The starting design is a 123-residue nanobody set against a mostly helical patch of an MLLE-like domain-containing protein from Triticeae. All structures and changes in binding described here are computed from predicted interfaces, not measured.

Target: MLQDVNSQLNNVTQYVGTMAASLSASMAQEASQEDPQQKSKEKAISELARLSFTGSEIVEAATVFAKAPNQMNMMLALPENLRREYVLKMLSDEKKKHG

Starting nanobody: EVQLLESGGGEVQPGGSLRLSCAASGFTFSGDVLSWYRQAPGKQREWVSTINSGGDALYAESVKGRFTISRDNAKNTLYLQMSSLRAEDTAVYYCARNYFDEDSDDGDWKTVWGQGTLVTVKP

Folding the sequences together gives this model.
């Protein structure tokens, strides 16, 4: 009785572990395959931090970039001295749409 | 490879209009951003306008309302429609293409410049 229950618990634990590993591998593959702009997104977030945006502003800007990647590409392509102003205007325009 | 060739420059009277073209050749990367810059004699190169692949455009304050940037993605061609030209618009105008090179070691943004086209607005 007790040994049978322990054997069943070991089997369930291995099964859950195998499912978790398989799910984790699928998520990594999906993220890698479905986001060709991952390096650009990383550069965009790093640039927002370098431009001294607050954590709240970075989260808001990242949310806009996820919905509209062309806005992210615009910010990265602009001369460095225009990037902060561009992001502030982008966030202001986004609030007007939802305001 | 991508090459940029500007055309359409020339002499014009104040208040006149010109249309600049920049023909791109080569493979088009997703997310390309296209810009116009200008450089007057003895001055630093100045940003004029930028347009992204979705058609969103930005302009320097000195040209806003007078210049219109556009692109024809099927022809890989960038345009700058200039109107109400002033003497201070006299410059060599350059097109620039900014794209993300995913094949570079660090995944970096690259800039390709054209050779320039001269616009002269007579006093």
């Amino acid at each position: 009785m007790l040994q049978d229950v322990n054997s069943q618990l070991n089997n369930v634990t291995q099964y859950v572990g195998t499912m978790a590993a398989s799910l984790s591998a699928s998520m990594a593959q999906e993220a890698s395959q479905e986001d060709p702009q991952q390096k650009s997104k990383e550069k965009a977030i790093s640039e927002l931090a370098r431009l001294s945006f607050t954590g709240s502003e970075i989260v808001e800007a990242a949310t806009v970039f996820a919905k509209a990647p062309n806005q992210m590409n615009m910010m990265l392509a602009l001369p460095e001295n225009l990037r902060r102003e561009y992001v502030l205007k982008m966030l202001s325009d986004e609030k007007k749409k939802h305001g | 490879e991508v090459q940029l060739l500007e055309s359409g420059g020339g002499e014009v009277q104040p208040g006149g209009s010109l249309r600049l073209s920049c023909a791109a050749s080569g493979f088009t990367f997703s997310g390309d951003v296209l810009s116009w810059y200008r450089q007057a004699p003895g001055k630093q190169r100045e940003w004029v306008s930028t347009i992204n692949s979705g058609g969103d455009a930005l302009y320097a304050e000195s040209v806003k309302g007078r210049f219109t940037i556009s692109r024809d993605n099927a022809k890989n061609t960038l345009y700058l429609q200039m109107s109400s030209l002033r003497a201070e618009d006299t410059a060599v105008y350059y097109c620039a293409r900014n794209y993300f090179d995913e094949d570079s070691d660090d995944g970096d943004w690259k800039t390709v410049w054209g050779q320039g086209t001269l616009v002269t607005v007579k006093p």

Numbering is sequential along each chain, not by an antibody scheme. The binder's Val33 (CDR1), Thr50 and Leu58 (CDR2) gather around target Met74, while framework Trp47 covers target Leu78, Pro79 and Leu82. CDR2 also hydrogen-bonds to target Asn70, and CDR3 stretches from target Ala77 to Lys43 and Pro36. Each design is built on and compared with the reference, the best design so far.

The first design carries E102L and G107K in CDR3, where Glu102 rests on target Pro36 and Gly107 grazes target Lys39 and Lys43. The calculation disfavors it. No reliable pose emerges, but a lysine beside two target lysines may be repelled.

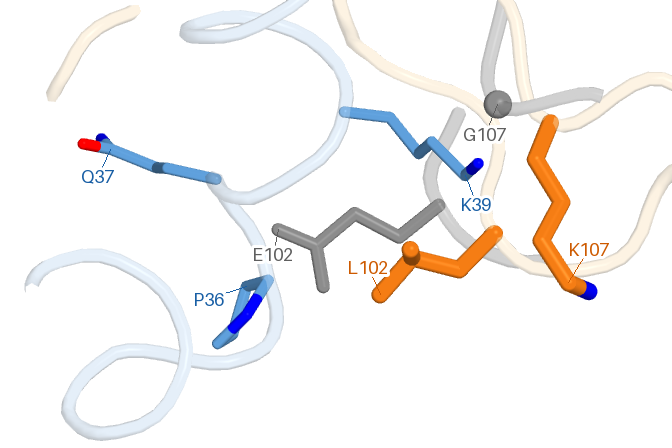
E102L and G107K, with old side chains in gray, new ones in orange and target Pro36, Gln37 and Lys39 in blue. In every panel, a dashed line is a polar contact in that particular model; a bond that most other predictions lack is treated as absent in the text.

I51L and N52H alter CDR2. Ile51 brushes target Met74, while Asn52 lies against it and hydrogen-bonds to the target's Asn70 backbone. The pair is predicted to impair binding. The pose is uncertain, though histidine may be too bulky to keep that bond.

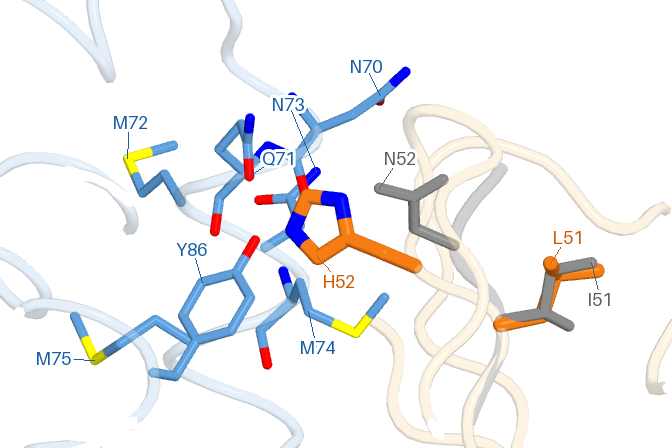
N52H and I51L laid onto the reference pose, near target Asn70 and Met74.

T50K and D56W replace Thr50, which contacts target Met74 and Leu78, and Asp56, which just reaches Met74. The result is computed to be unfavorable. Its placement is unresolved; burying lysine against hydrophobic residues is one plausible cost.

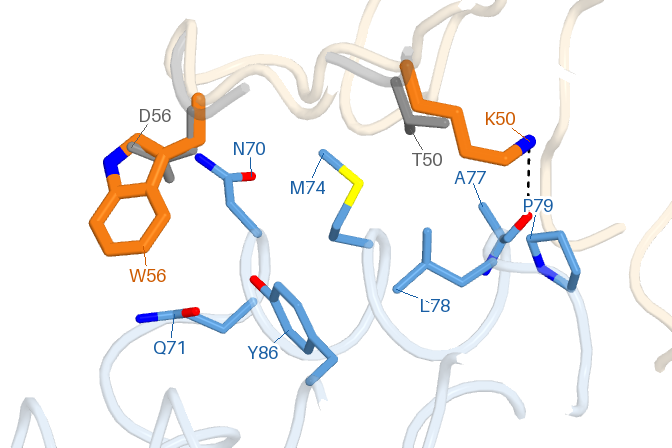
T50K and D56W with target Met74, Leu78 and Tyr86.

N98F and T111R change CDR3, where Asn98 touches target Ala77 and Thr111 has no stable partner. This design is favored by the calculation and becomes the reference. Phe98 spans target Leu76 and Ala77, and Arg111 hydrogen-bonds to the Ala77 backbone. Together these gains seem to outweigh placing Arg111 near the like-charged target Arg83 and losing Thr50's contact with target Leu78.

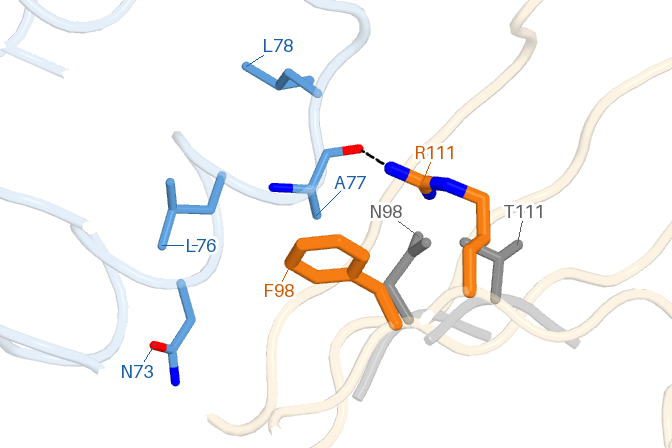
N98F and T111R with target Leu76 and Ala77.

S53R replaces a CDR2 serine that hydrogen-bonds to target Asn70. The mutation is predicted to be damaging. There is no dependable pose, but arginine is probably too long to reproduce the bond.

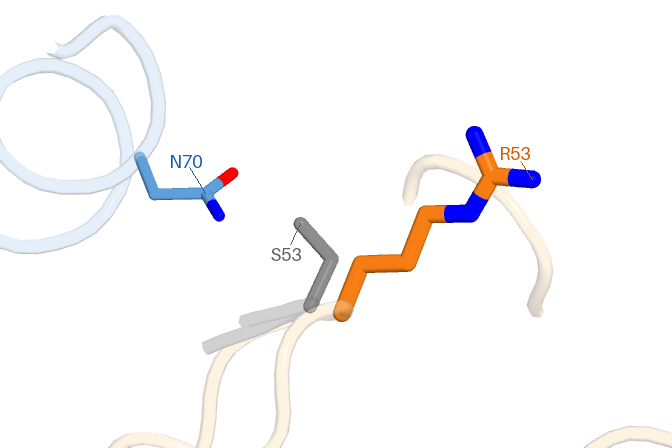
S53R beside target Asn70.

F98L exchanges the ring lying on target Leu76 and Ala77 for a smaller, branched side chain. It is strongly disfavored by the calculation, and the pose is uncertain. This lone mutation suggests that hydrophobic character is not enough at position 98.

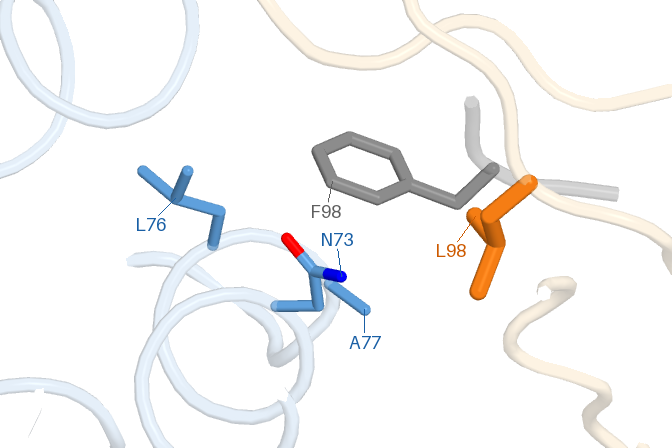
F98L with target Asn73, Leu76 and Ala77.

T50N and F100Y affect Thr50, on target Met74, and CDR3's Phe100, on target Lys39 and Ser40. The design is far inferior by the score and cannot be placed reliably. Both mutations add polarity at packing contacts, and either could be responsible.

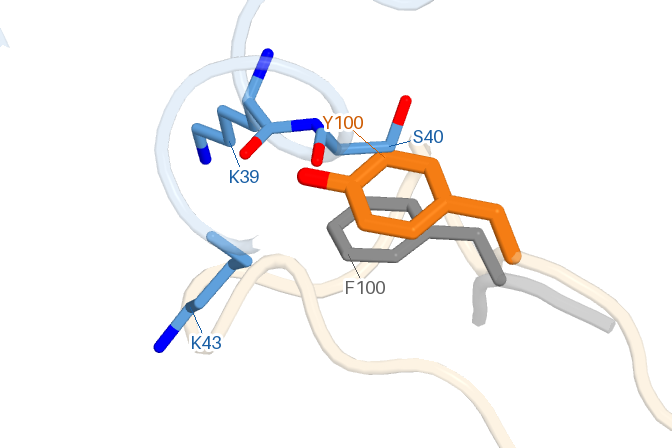
F100Y laid onto the reference pose, with target Lys39, Ser40 and Lys43.

D56S and R111K change Asp56, at the edge of target Met74, and Arg111, bonded to the target's Ala77 backbone. They are computed to be unfavorable. Contacts are unresolved, but lysine may reach that backbone less well than arginine's guanidinium group.

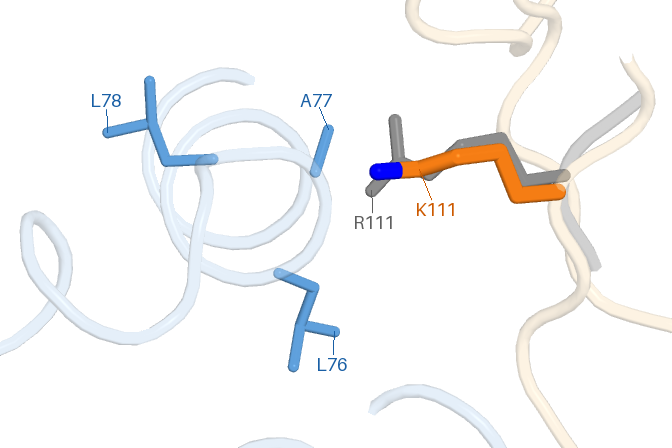
R111K with target Leu76, Ala77 and Leu78.

F98Y adds a hydroxyl to the ring on target Leu76 and Ala77, while E102L replaces a glutamate now only skimming target Pro36. The pair is predicted to impair binding severely. No trustworthy pose results; a buried hydroxyl could be costly, though E102L also appears in an earlier disfavored design.

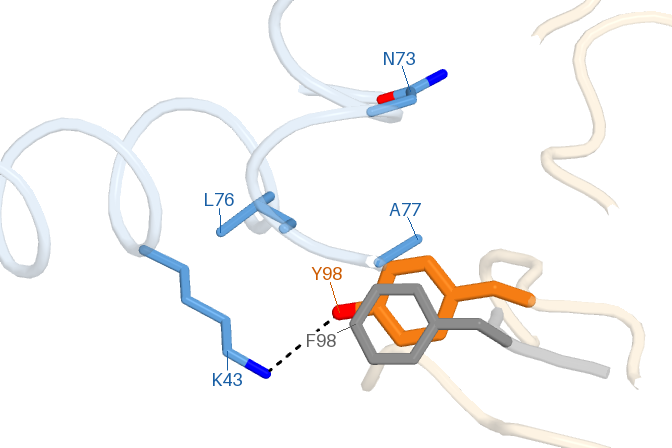
F98Y with target Lys43, Asn73, Leu76 and Ala77.

T28A and V33T lie in CDR1, where Thr28 makes no lasting contact and Val33 sits against target Asn73 and Ala77. The design is inferior by the score. Its pose is unclear, but since threonine resembles valine in shape, added polarity at 33 is a likely cause.

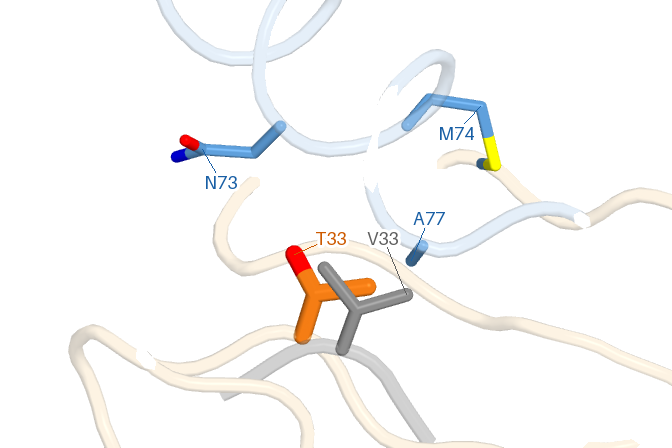
V33T with target Asn73, Met74 and Ala77.

E102D shortens the acid that skims target Pro36, and G107A adds a methyl where glycine grazes target Lys43. The pair is predicted to be advantageous, and both mutations join the reference. Asp102 still only brushes Pro36, and Ala107 lightly touches target Lys39 and Lys43, so the contacts do not explain the gain.

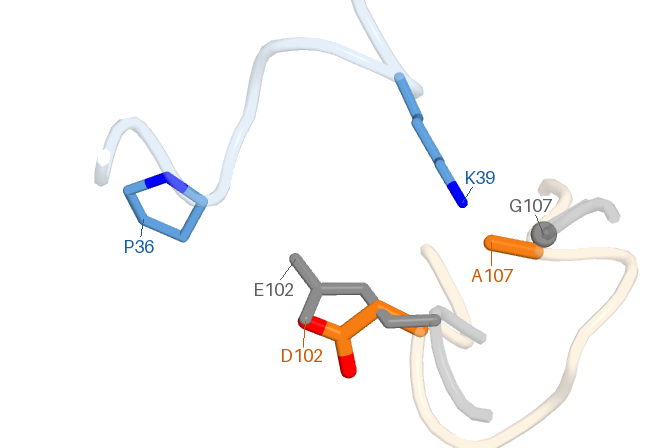
E102D and G107A with target Pro36 and Lys39.

W109Y replaces the CDR3 tryptophan nestled among target Ser40, Lys43, Asn73 and Leu76. It is predicted to improve binding and is carried forward. Tyr109 hydrogen-bonds to Asn73 and keeps the other three contacts. Binder Val33 regains target Met74, and binder Asp108 recovers a salt bridge to Lys43, suggesting that the smaller ring lets its neighbors settle closer.

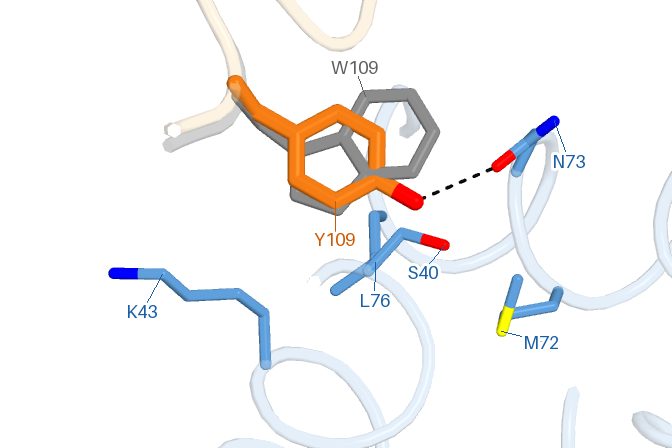
W109Y with target Ser40, Lys43, Asn73 and Leu76.

F98R puts a charge where Phe98 meets target Leu76 and Ala77, and Y109F removes the hydroxyl from the tyrosine bonded to target Asn73. The calculation strongly disfavors this design and gives no reliable pose. Lost nonpolar packing and a lost hydrogen bond may both contribute.

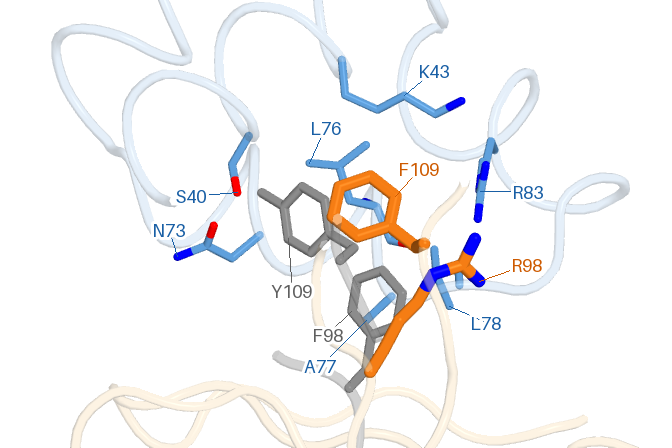
Y109F and F98R with target Asn73, Leu76 and Ala77.

F98W enlarges the ring on target Leu76 and Ala77, while D105Q changes a CDR3 residue with no regular target partner. The outcome is computed to be highly unfavorable. The pose is unresolved; the indole may be too large, although an effect of D105Q cannot be excluded.

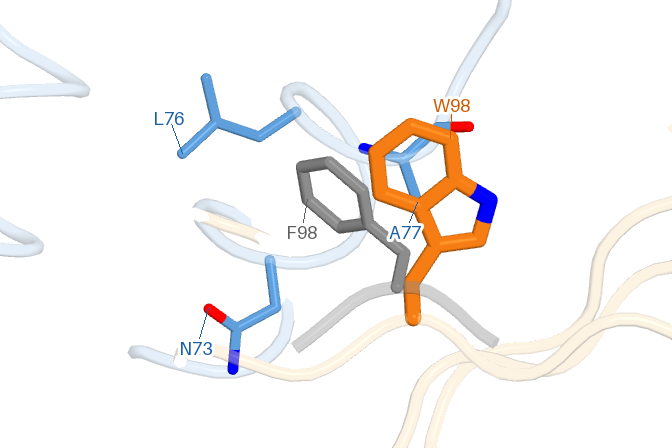
F98W with target Asn73, Leu76 and Ala77.

N52D and G54Y sit in CDR2, where Asn52 contacts target Met74 and bonds to the target's Asn70 backbone, and Gly54 scarcely reaches Asn70. The design is superior by the score and becomes the reference. Asp52 hydrogen-bonds to Asn70 and stays on Met74, while Tyr54 lies against Asn70. Fuller contact with that asparagine probably helps, though neither mutation is tested alone.

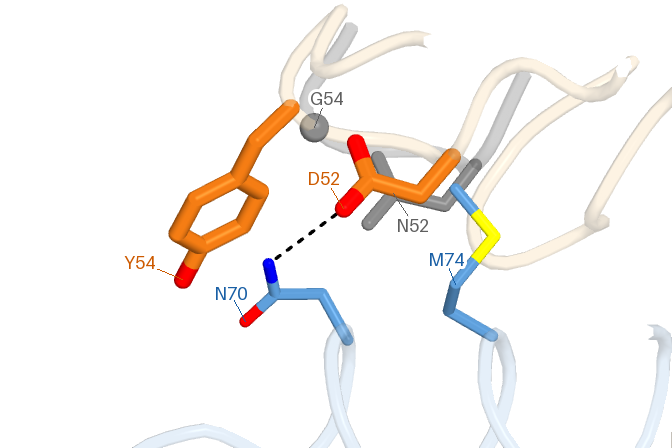
N52D and G54Y with target Asn70 and Met74.

Y54Q swaps the ring resting on target Asn70 for a flexible amide. It is predicted to be tolerated, with about no change, and the reference keeps Tyr54. Gln54 makes the same contact, so an aromatic ring seems unnecessary here.

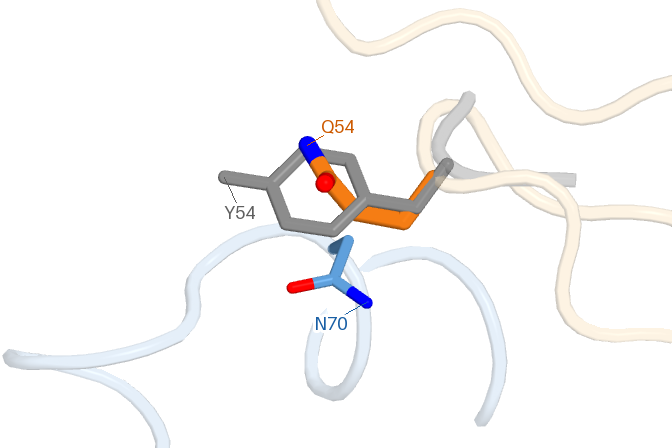
Y54Q beside target Asn70.

F98L and D102E replace Phe98, on target Leu76 and Ala77, and Asp102, which now lacks a stable contact. The pair is predicted to be very damaging. Leu98 retains both partners, Glu102 grazes target Pro36 and binder Arg111 gains a bond to the Leu76 backbone, but binder Asp108 loses its salt bridge to target Lys43. Given its earlier effect alone, F98L is the likelier cause, perhaps because leucine fills the space less fully.

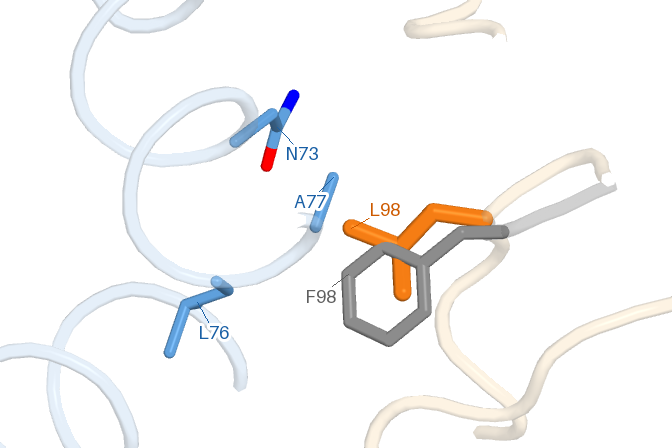
F98L with target Asn73, Leu76 and Ala77.

The best design overall carries N52D, G54Y, N98F, E102D, G107A, W109Y and T111R. It is far superior to the start by the score, and its interface is predicted with confidence.

Final nanobody: EVQLLESGGGEVQPGGSLRLSCAASGFTFSGDVLSWYRQAPGKQREWVSTIDSYGDALYAESVKGRFTISRDNAKNTLYLQMSSLRAEDTAVYYCARFYFDDDSDDADYKRVWGQGTLVTVKP

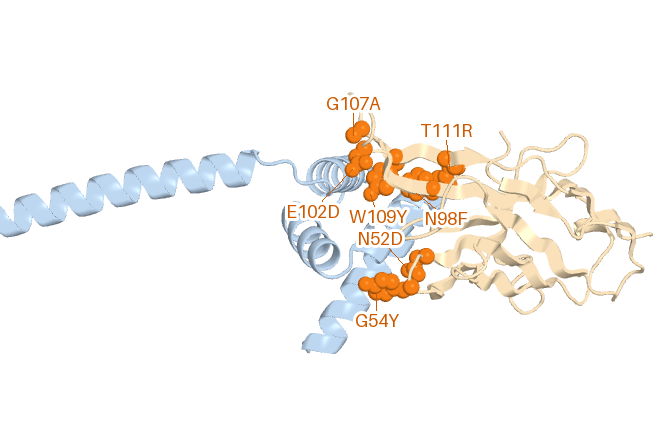
The final complex, with the target in pale blue, the binder in pale orange and side chains that differ from the start as orange spheres.

Against this target, the predictions favor a nonpolar core with polar contacts around it. Binder Val33, Trp47, Thr50, Leu58 and Phe98 cover the target surface formed by Met74, Leu76, Ala77 and Leu78. Position 98 appears especially selective for phenylalanine: leucine is strongly disfavored, as are the paired designs containing tyrosine, tryptophan or arginine there.

Around that core, the calculation favors a binder tyrosine at 109, able both to pack and to bond with target Asn73, and retains Phe100 on target Lys39 and Ser40 and acidic Asp108 opposite target Lys43. Favored designs also have arginine at 111 reaching the target backbone, and meet target Asn70 with aspartate at 52 and either tyrosine or glutamine at 54. The predictions argue against arginine at binder position 53 and, less certainly because the mutations come in pairs, against lysine at 50, 107 or 111, histidine at 52, leucine at 102 and added polarity at 33, 50 or 100.